Side-chain swaps in a nanobody against a RelE/ParE family toxin

The surface this nanobody covers combines an exposed strand edge, a largely greasy patch on the neighbouring helices, and a few loop residues. It belongs to a type II toxin-antitoxin system toxin of the RelE/ParE family, from Verrucomicrobiota; the sequence may be just one domain.

Target: MGGSPGPRSSTRMSWLLLVRPRVEQDLAEARDWYEAQVPGLGGDFLDEVAKVMELLATDPGRPPFYYRGFRRVLLRRFPYKVFYRVEGERVIVFRVLHGRRDHPRWLHGSHPHV

Starting nanobody: QVQLQESGGGLVQAGGSLRLSCTYSGQISEFAQFGWFRQAPGKERETVATIGLRLDVTQYADAVKGRFTISRDNAKDTVYLEMNSLKPEDTAVYYCASGSRSSGYFNFDNWGQGTQVTVSS

Predicted starting complex, target first:
């Protein structure tokens, strides 16, 4: 692949960041839990997730490989990890999971951190 | 069901500006992503810009970076594309789309009818 996207100058696309449906549930559950602890903390959590998503949209190859083509990145302030893959010009976020979860099972349809 | 309606297209001279609007309605996830896409005659549809509804992540095609700005107004259920320094090669039908669930991957499968943008030299 290395550098191949140099592409057609006027039609080239940058990375397309997408999230799987399960991620929306992952985010909502974590947001609601933090908000119940301290008003506003749920928003802070989502703001950090957004910062990570922006990183993935601009430099998805920067975080290291983790497992079977998945990469991961940690949030700074919260004990959560973002798991994703790069497929063509798409960056696909699969899960946002608490750091104490069994990683392989989570990526294959394991239950959330409950 | 999500319904999407574009507006704001038209004829403009090169170097000019336009602002496209995409009003959405219906049931939509707070974590949905919206995109502007374009298709010129005889060409395949291409991504122009995307934005998250709750997670304010924006992305731009290289060809439009620095000239186009995607934004949203959740109070009006509207996503915008401000297009500046327009060039004849920006001539296309512009479509608004939202990301939906399919086959284990997100994609953009709710589409508006499109709005024509024509940039004259």
């Amino acid at each position: 692949m290395g550098g191949s996207p140099g592409p057609r100058s006027s039609t080239r696309m940058s990375w397309l960041l997408l999230v799987r449906p399960r991620v929306e549930q992952d985010l909502a559950e974590a947001r609601d839990w933090y908000e119940a602890q301290v008003p506003g903390l749920g928003g802070d959590f989502l703001d950090e997730v957004a910062k990570v998503m922006e990183l993935l949209a601009t430099d998805p190859g920067r975080p290291p490989f983790y497992y079977r083509g998945f990469r991961r990145v940690l949030l700074r302030r919260f004990p959560y990890k973002v798991f994703y893959r790069v497929e063509g010009e798409r960056v696909i976020v699969f899960r946002v999971l608490h750091g104490r979860r069994d990683h392989p099972r989570w990526l294959h349809g394991s239950h959330p951190h409950v | 069901q999500v319904q999407l309606q574009e507006s704001g297209g038209g004829l403009v001279q090169a170097g000019g500006s336009l602002r496209l609007s995409c009003t959405y309605s219906g049931q939509i996830s707070e974590f949905a992503q919206f995109g502007w896409f374009r298709q010129a005659p005889g060409k395949e549809r291409e991504t122009v810009a995307t934005i998250g509804l709750r997670l304010d992540v924006t992305q731009y095609a290289d060809a439009v970076k620095g000239r186009f700005t995607i934004s949203r107004d959740n109070a009006k259920d509207t996503v915008y594309l401000e297009m500046n320094s327009l060039k004849p090669e920006d001539t296309a039908v512009y479509y608004c789309a939202s990301g939906s669930r399919s086959s284990g991957y997100f994609n953009f499968d709710n589409w508006g009818q499109g709005t024509q943008v024509t940039v004259s030299s």

All structures and outcomes here are computed, and none has been confirmed by experiment. Residues are numbered sequentially along each chain, without an antibody numbering scheme.

At the start, the binder's CDR1 loop sets Phe31 against the target helices, while Leu55 and Val57 of CDR2 cover target Met53. Binder Gln33 and Gln59 hydrogen-bond to the target backbone at Leu17, on the strand. In CDR3, Phe106 and Phe108 rest on target Leu18. Each candidate applies one or two swaps to the baseline, the best design so far.

1. What happens when binder Asp56, in CDR2, is changed to Gly? Prediction: the candidate is inferior by the score. Asp56 only grazes target Ala50, and Gly makes no lasting contact. Yet the pose shifts, and binder Phe31 loses target Ala28 and Leu46. Glycine's flexibility may loosen the loop, so a residue with little contact can still matter. Asp56 stays.

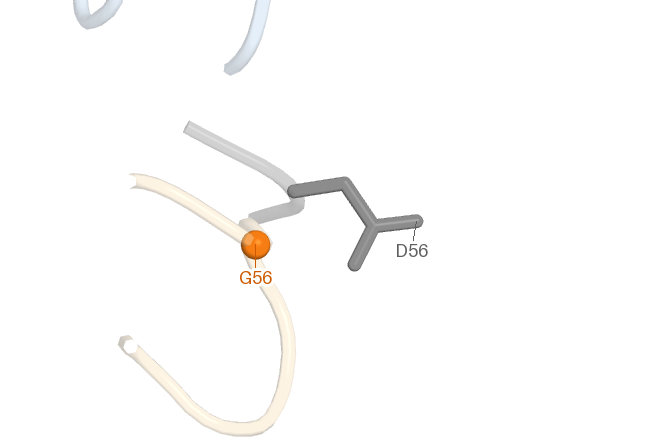
Asp56 to Gly, with no target residue near enough to draw; close-ups show old side chains in gray, new ones in orange and target residues in blue. In every panel, a dashed line is a polar contact in that particular model; some don't hold up in repeat predictions, and the text doesn't count them.

2. How does the binder fare with Phe31 to Leu in CDR1 and Arg101 to Tyr in CDR3? Prediction: it binds far more weakly. In the baseline, Phe31 lies against target Glu24, Leu27, Ala28 and Leu46, and Arg101 forms a salt bridge with Glu24. The candidate has no reliable placement. It gives up both a broad ring and a charge pair, and either could be responsible. Neither swap is kept.

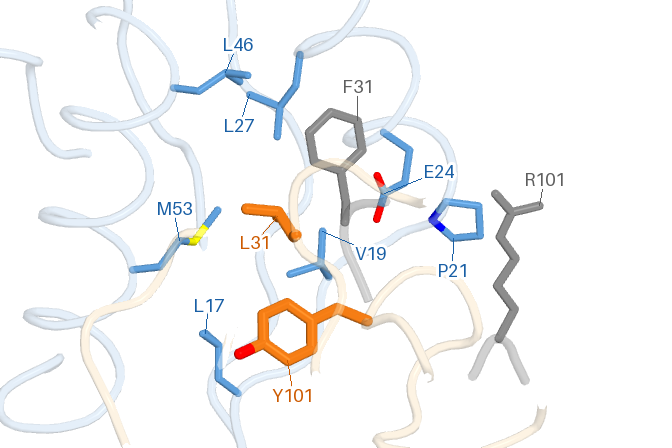
Phe31 to Leu and Arg101 to Tyr, with target Pro21, Glu24, Leu27 and Leu46.

3. What does binder Phe106 to Val do in CDR3? Prediction: affinity is lower. Phe106 covers target Leu18 and Arg20, whereas the Val candidate cannot be positioned with confidence. Valine is also hydrophobic, but it may be too short to reach across these residues. The baseline stands.

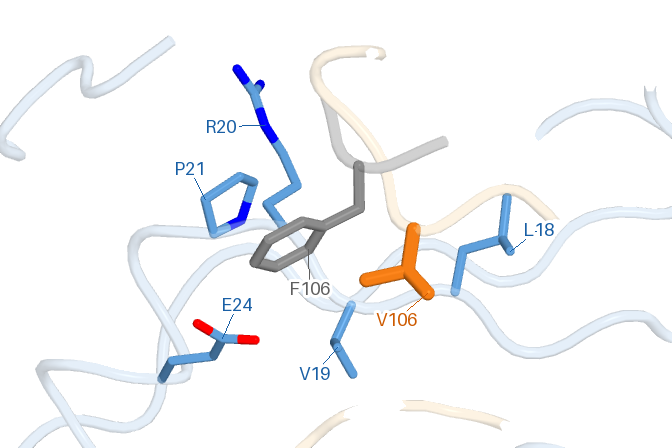
Phe106 to Val beside target Leu18, Val19 and Arg20.

4. What follows from binder Phe31 to Lys alone? Prediction: the candidate is far inferior by the score. The ring's fit against target Leu27, Ala28 and Leu46 gives way to an uncertain pose. Lysine could in principle pair with target Glu24, but a thin, charged chain is probably a poor cover for this greasy patch. The swap is dropped.

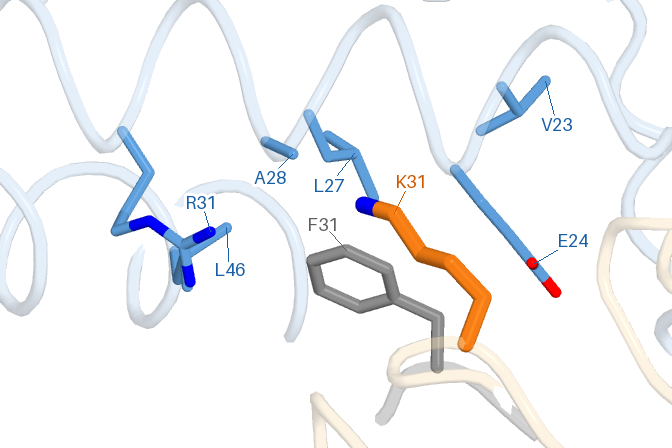
Phe31 to Lys, overlaid on the baseline's pose, with target Glu24, Leu27, Ala28 and Leu46.

5. And binder Phe106 to Tyr? Prediction: the nanobody binds more tightly. The ring keeps target Leu18 and exchanges Arg20 for Val19. Tyrosine retains the reach of phenylalanine and adds a polar tip, which may suit a partly exposed site, although no new hydrogen bond appears to explain the gain. Tyr106 enters the baseline.

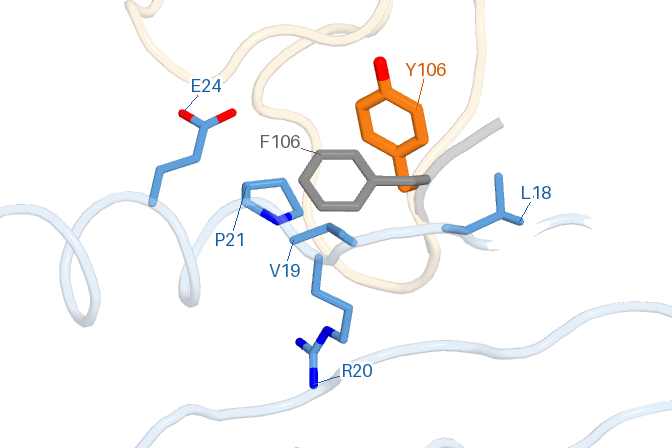
Phe106 to Tyr, with target Leu18, Val19 and Arg20.

6. How does binder Leu55 to Met, in CDR2, compare? Prediction: affinity is lower. Leu55 nestles among target Leu27, Leu46, Val49, Ala50 and Met53. Met keeps Leu27, Val49 and Ala50 but loses Leu46 and Met53. Branched leucine seems to fill this hollow better than a flexible, unbranched chain, and it stays.

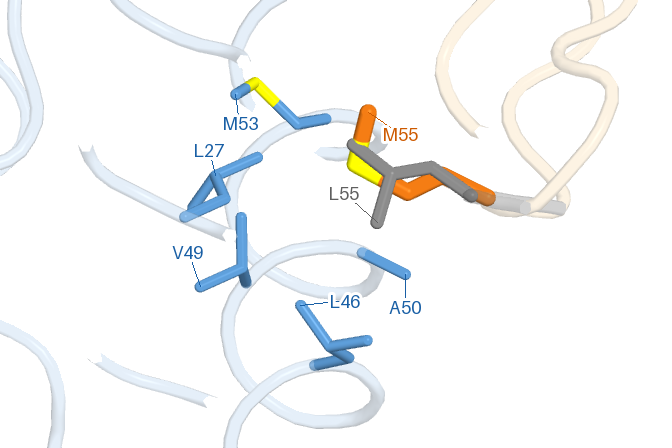
Leu55 to Met among target Leu27, Leu46, Val49, Ala50 and Met53.

7. What comes of pairing binder Phe31 to Tyr with Arg101 to Asn? Prediction: the candidate binds much more weakly. With no dependable pose, neither the ring's helix contacts nor the salt bridge to target Glu24 can be traced. Tyr preserves the ring while Asn removes the charge, so the lost salt bridge is a plausible cause, but the pair does not isolate it. Both are set aside.

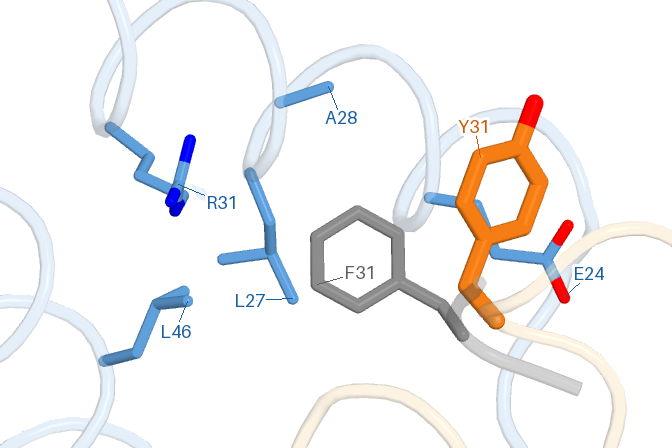
Phe31 to Tyr, with target Glu24, Leu27, Ala28 and Leu46.

8. What about binder Phe31 to Pro together with Tyr105 to Arg, in CDR3? Prediction: the result is far inferior by the score. Baseline Tyr105 hydrogen-bonds to target Glu87 and leans on Ile92 and Phe94, while Phe31 holds the helices. The candidate finds no convincing position. Proline removes the aromatic ring and constrains the backbone, which could suffice, though Arg105 may contribute. The baseline is unchanged.

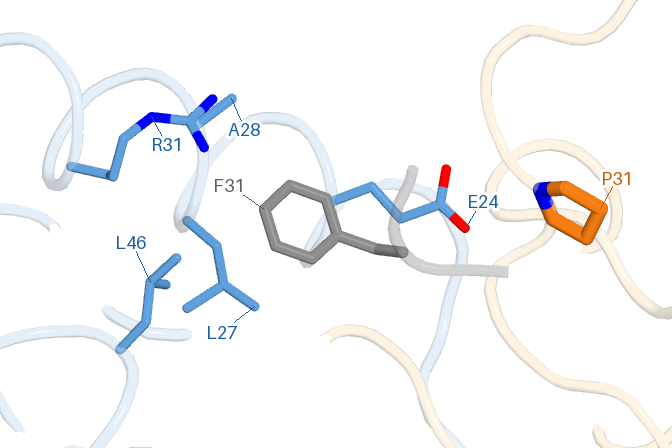
Phe31 to Pro, overlaid on the baseline's pose, near target Glu24, Leu27, Ala28 and Leu46.

9. Where do binder Gln59 to Trp, in CDR2, and Tyr105 to Asn lead? Prediction: affinity is much lower. Gln59 lies along target Leu16 and Leu17 and hydrogen-bonds to the Leu17 backbone. Bulky Trp probably cannot reproduce that bond, and Asn lacks the ring that meets target Ile92 and Phe94. The pose is too uncertain to apportion the loss, and neither swap is retained.

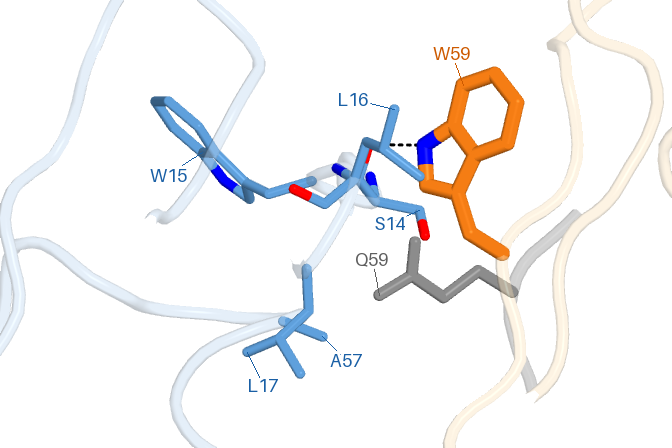
Gln59 to Trp beside target Trp15, Leu16, Leu17 and Ala57.

10. What is the effect of binder Phe31 to Tyr with Gly52 to Leu, in CDR2? Prediction: the nanobody binds far more tightly. Tyr31 keeps the ring's contacts with target Glu24, Leu27, Ala28 and Leu46. Gly52 has no stable contact, but Leu52 reaches target Val19 and Met53, and binder Ser29 now rests against Glu24. Filling a hydrophobic gap between strand and helix is a likely explanation, although Leu52 is not tested alone. Tyr31 is evidently compatible with the site, which casts more suspicion on Asn101 in candidate 7. Both swaps are carried forward.

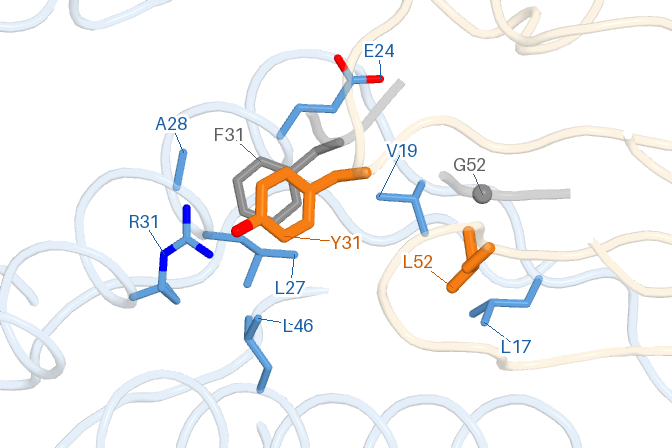
Phe31 to Tyr and Gly52 to Leu, with target Val19, Glu24, Leu27, Ala28 and Leu46.

11. How do binder Arg54 to Lys and Leu55 to Asp, both in CDR2, turn out? Prediction: the candidate is far inferior by the score. Arg54 touches target Leu46 and sits near the like charge of target Arg31; Leu55 covers Leu46, Ala50 and Met53. No trustworthy pose emerges after the swaps. Lys conserves the charge, so the likelier problem is a carboxylate pushed into a greasy hollow. Both are discarded.

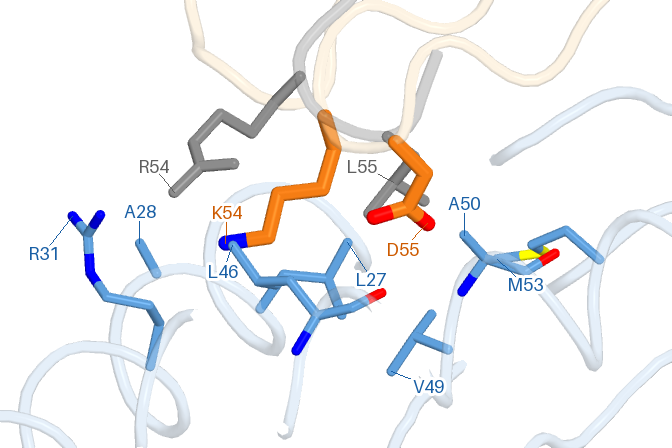
Arg54 to Lys and Leu55 to Asp, overlaid on the baseline's pose, with target Arg31, Leu46, Ala50 and Met53.

12. What if binder Tyr31 to Gln accompanies Tyr105 to Arg? Prediction: affinity is far lower. Tyr31 is seated on the helices, whereas Tyr105 by now only brushes target Glu87 and Ile92. Neither replacement holds a contact. The pose moves: binder Arg54 leaves target Leu46 for a salt bridge with Glu24, and binder Asp62 loses its backbone hydrogen bond to target Arg12. Losing the ring at binder position 31 probably matters most. The baseline remains.

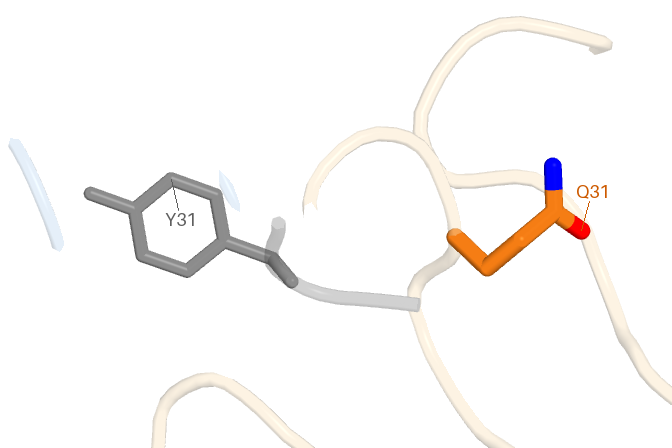
Tyr31 to Gln, with the baseline laid onto the candidate's pose and no target residue near enough to draw.

13. What does binder Ala32 to Val change in CDR1? Prediction: the candidate binds more weakly. Ala32 just reaches target Glu24, and Val presses on both Val19 and Glu24. But the pose shifts, and binder Tyr31 loses Glu24 and Leu27, even as binder Arg54 gains a salt bridge to Glu24. The added bulk appears to displace a more valuable neighbour. Ala32 is kept.

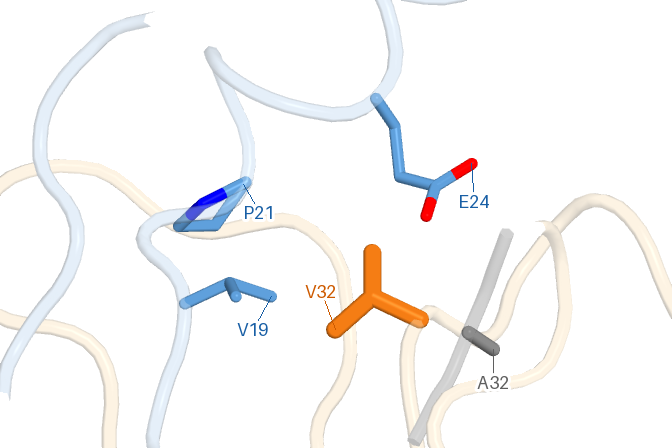
Ala32 to Val, with target Val19, Pro21 and Glu24.

14. How does binder Leu55 to Tyr fare alongside Gly104 to Ser, in CDR3? Prediction: affinity is much lower. Leu55 fits against target Leu46, Ala50 and Met53, while Gly104 skims Arg20. The candidate's placement is unresolved. Tyr may be too large for the hollow, consistent with a preference for leucine's shape, but Ser could also disturb its loop. Neither goes forward.

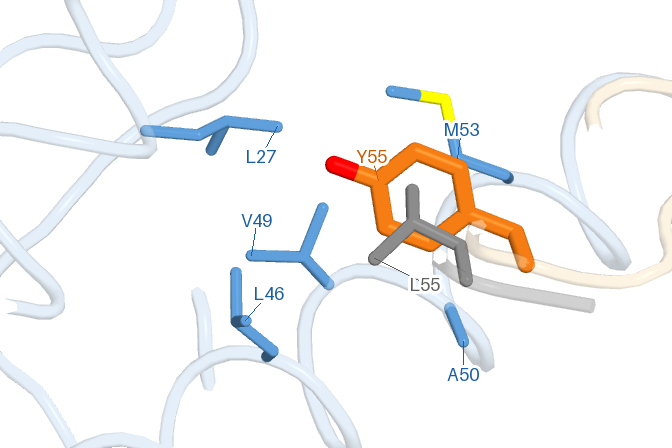
Leu55 to Tyr, with target Leu27, Leu46, Val49, Ala50 and Met53.

15. What results from binder Gly99 to Pro and Arg101 to Asp, both in CDR3? Prediction: the candidate is superior by the score. In this baseline Arg101 no longer pairs with target Glu24 and only grazes Pro21, so there is no salt bridge to lose, unlike in candidates 2 and 7. Asp101 settles against Pro21. Pro99 lightly meets target Leu18, where Gly makes no lasting contact, and binder Phe108 gains target Leu16. Proline may steady the loop, but the swaps' contributions cannot be separated. Both join the baseline.

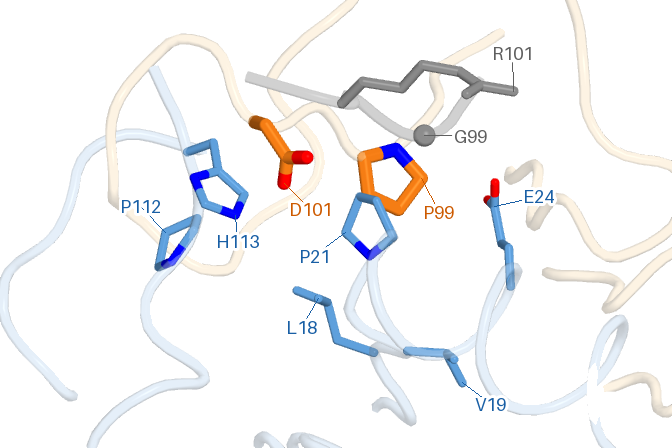
Gly99 to Pro and Arg101 to Asp, with target Leu18, Val19, Pro21 and Glu24.

16. What about binder Arg54 to Lys with Tyr105 to Glu? Prediction: affinity is about the same. Lys54 keeps the contact with target Leu46, and the close approach to the positive charge of target Arg31 is gone. Tyr105 has no persistent contact here, and Glu only brushes target Arg90. This tolerance of Lys54 points to Asp55 as the trouble in candidate 11. With no gain, the baseline stays.

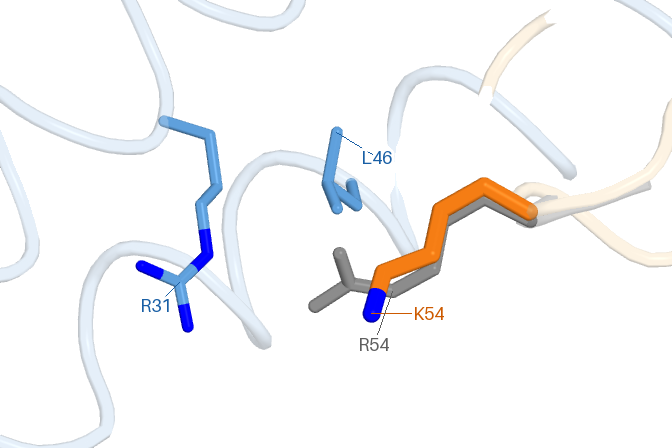
Arg54 to Lys near target Arg31 and Leu46.

17. How does binder Thr50 to Lys, in CDR2, affect the interface? Prediction: the nanobody binds more weakly. Thr50 is at the edge of contact with target Leu16; Lys lies against it and hydrogen-bonds to the Leu17 backbone. However, binder Gln33 loses its own bond to that backbone, Leu52 loses target Met53, and Tyr31 loses Ala28. Other contacts form, including a bond from binder Ser29 to target Glu24, but the long chain seems to disrupt more than it adds. Thr50 remains.

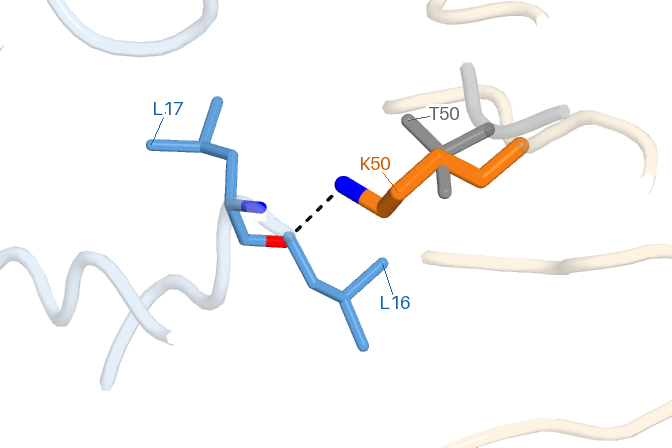
Thr50 to Lys beside target Leu16 and Leu17.

18. What happens with binder Ser100 to Ile and Tyr106 to Arg, both in CDR3? Prediction: the candidate is roughly level by the score. Ile100 brushes target Pro21, where Ser has no regular contact. Tyr106 now lies against target Arg20, Ile92 and Phe94, and its backbone hydrogen-bonds to Arg90. Arg106 keeps only that bond. The contacts do not explain why the lost packing costs so little, but a ring appears dispensable in this combination. Neither swap is adopted.

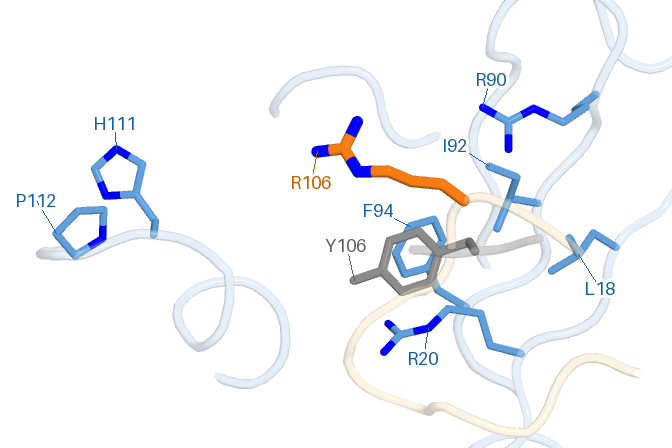
Tyr106 to Arg, with target Arg20, Arg90, Ile92 and Phe94.

19. What does binder Tyr105 to Trp do? Prediction: affinity is essentially unchanged. Tyr105 has no sustained contact, while the larger Trp reaches target Phe94. As with Glu in candidate 16, the position seems peripheral in this baseline, so added contact brings no clear benefit. Tyr105 stays.

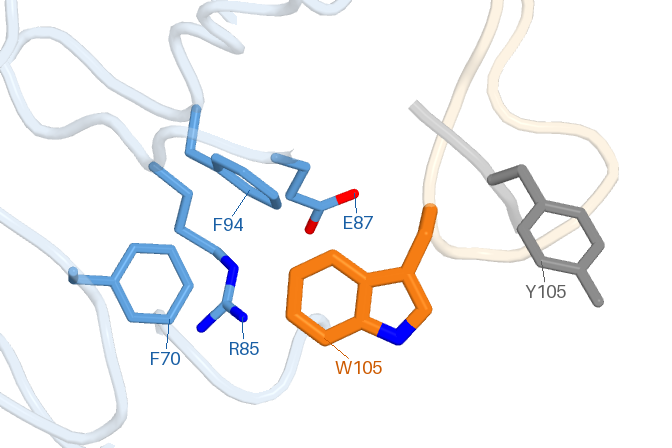
Tyr105 to Trp, with the baseline laid onto the candidate's pose, near target Glu87 and Phe94.

The best design overall is candidate 15, which carries Phe31 to Tyr, Gly52 to Leu, Gly99 to Pro, Arg101 to Asp and Phe106 to Tyr. It is predicted to bind far more tightly than the starting nanobody, with a confidently modelled interface.

Final nanobody: QVQLQESGGGLVQAGGSLRLSCTYSGQISEYAQFGWFRQAPGKERETVATILLRLDVTQYADAVKGRFTISRDNAKDTVYLEMNSLKPEDTAVYYCASPSDSSGYYNFDNWGQGTQVTVSS

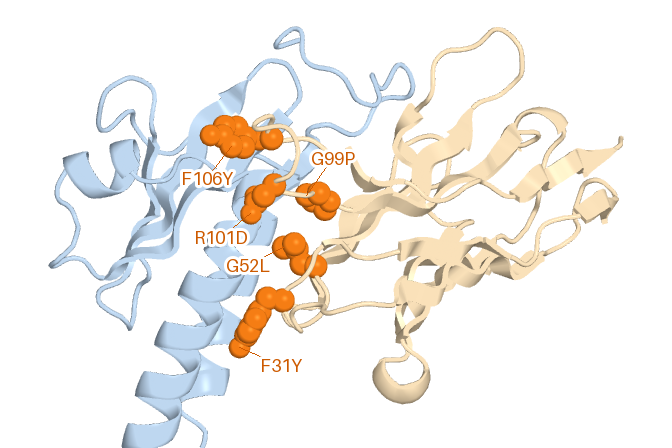
The final complex, with the target in pale blue, the binder in pale orange and side chains that differ from the start as orange spheres.

On this target, the predictions favor close hydrophobic cover of the helices. That means an aromatic ring at binder position 31, over target Glu24, Leu27, Ala28 and Leu46, and leucine at binder position 55, against target Leu46, Val49 and Met53. Leucine at binder position 52, paired with Tyr31, links target Val19 to Met53. Along the strand, the favored design keeps binder Gln33 and Gln59 hydrogen-bonded to the target backbone, with Phe108 on target Leu16 and Leu18.

In CDR3, the predictions favor Pro99 with Asp101 once the salt bridge to target Glu24 has lapsed, and a large side chain at position 106, where Tyr outperforms Phe. Binder position 105 accepts varied chemistry in the final setting, and position 54 accepts Lys as well as Arg. The predictions argue against non-aromatic residues at binder position 31, replacing Leu55, Gly at 56, short Val at 106, and extra bulk at 32 or 50, where new contacts come at the expense of established ones.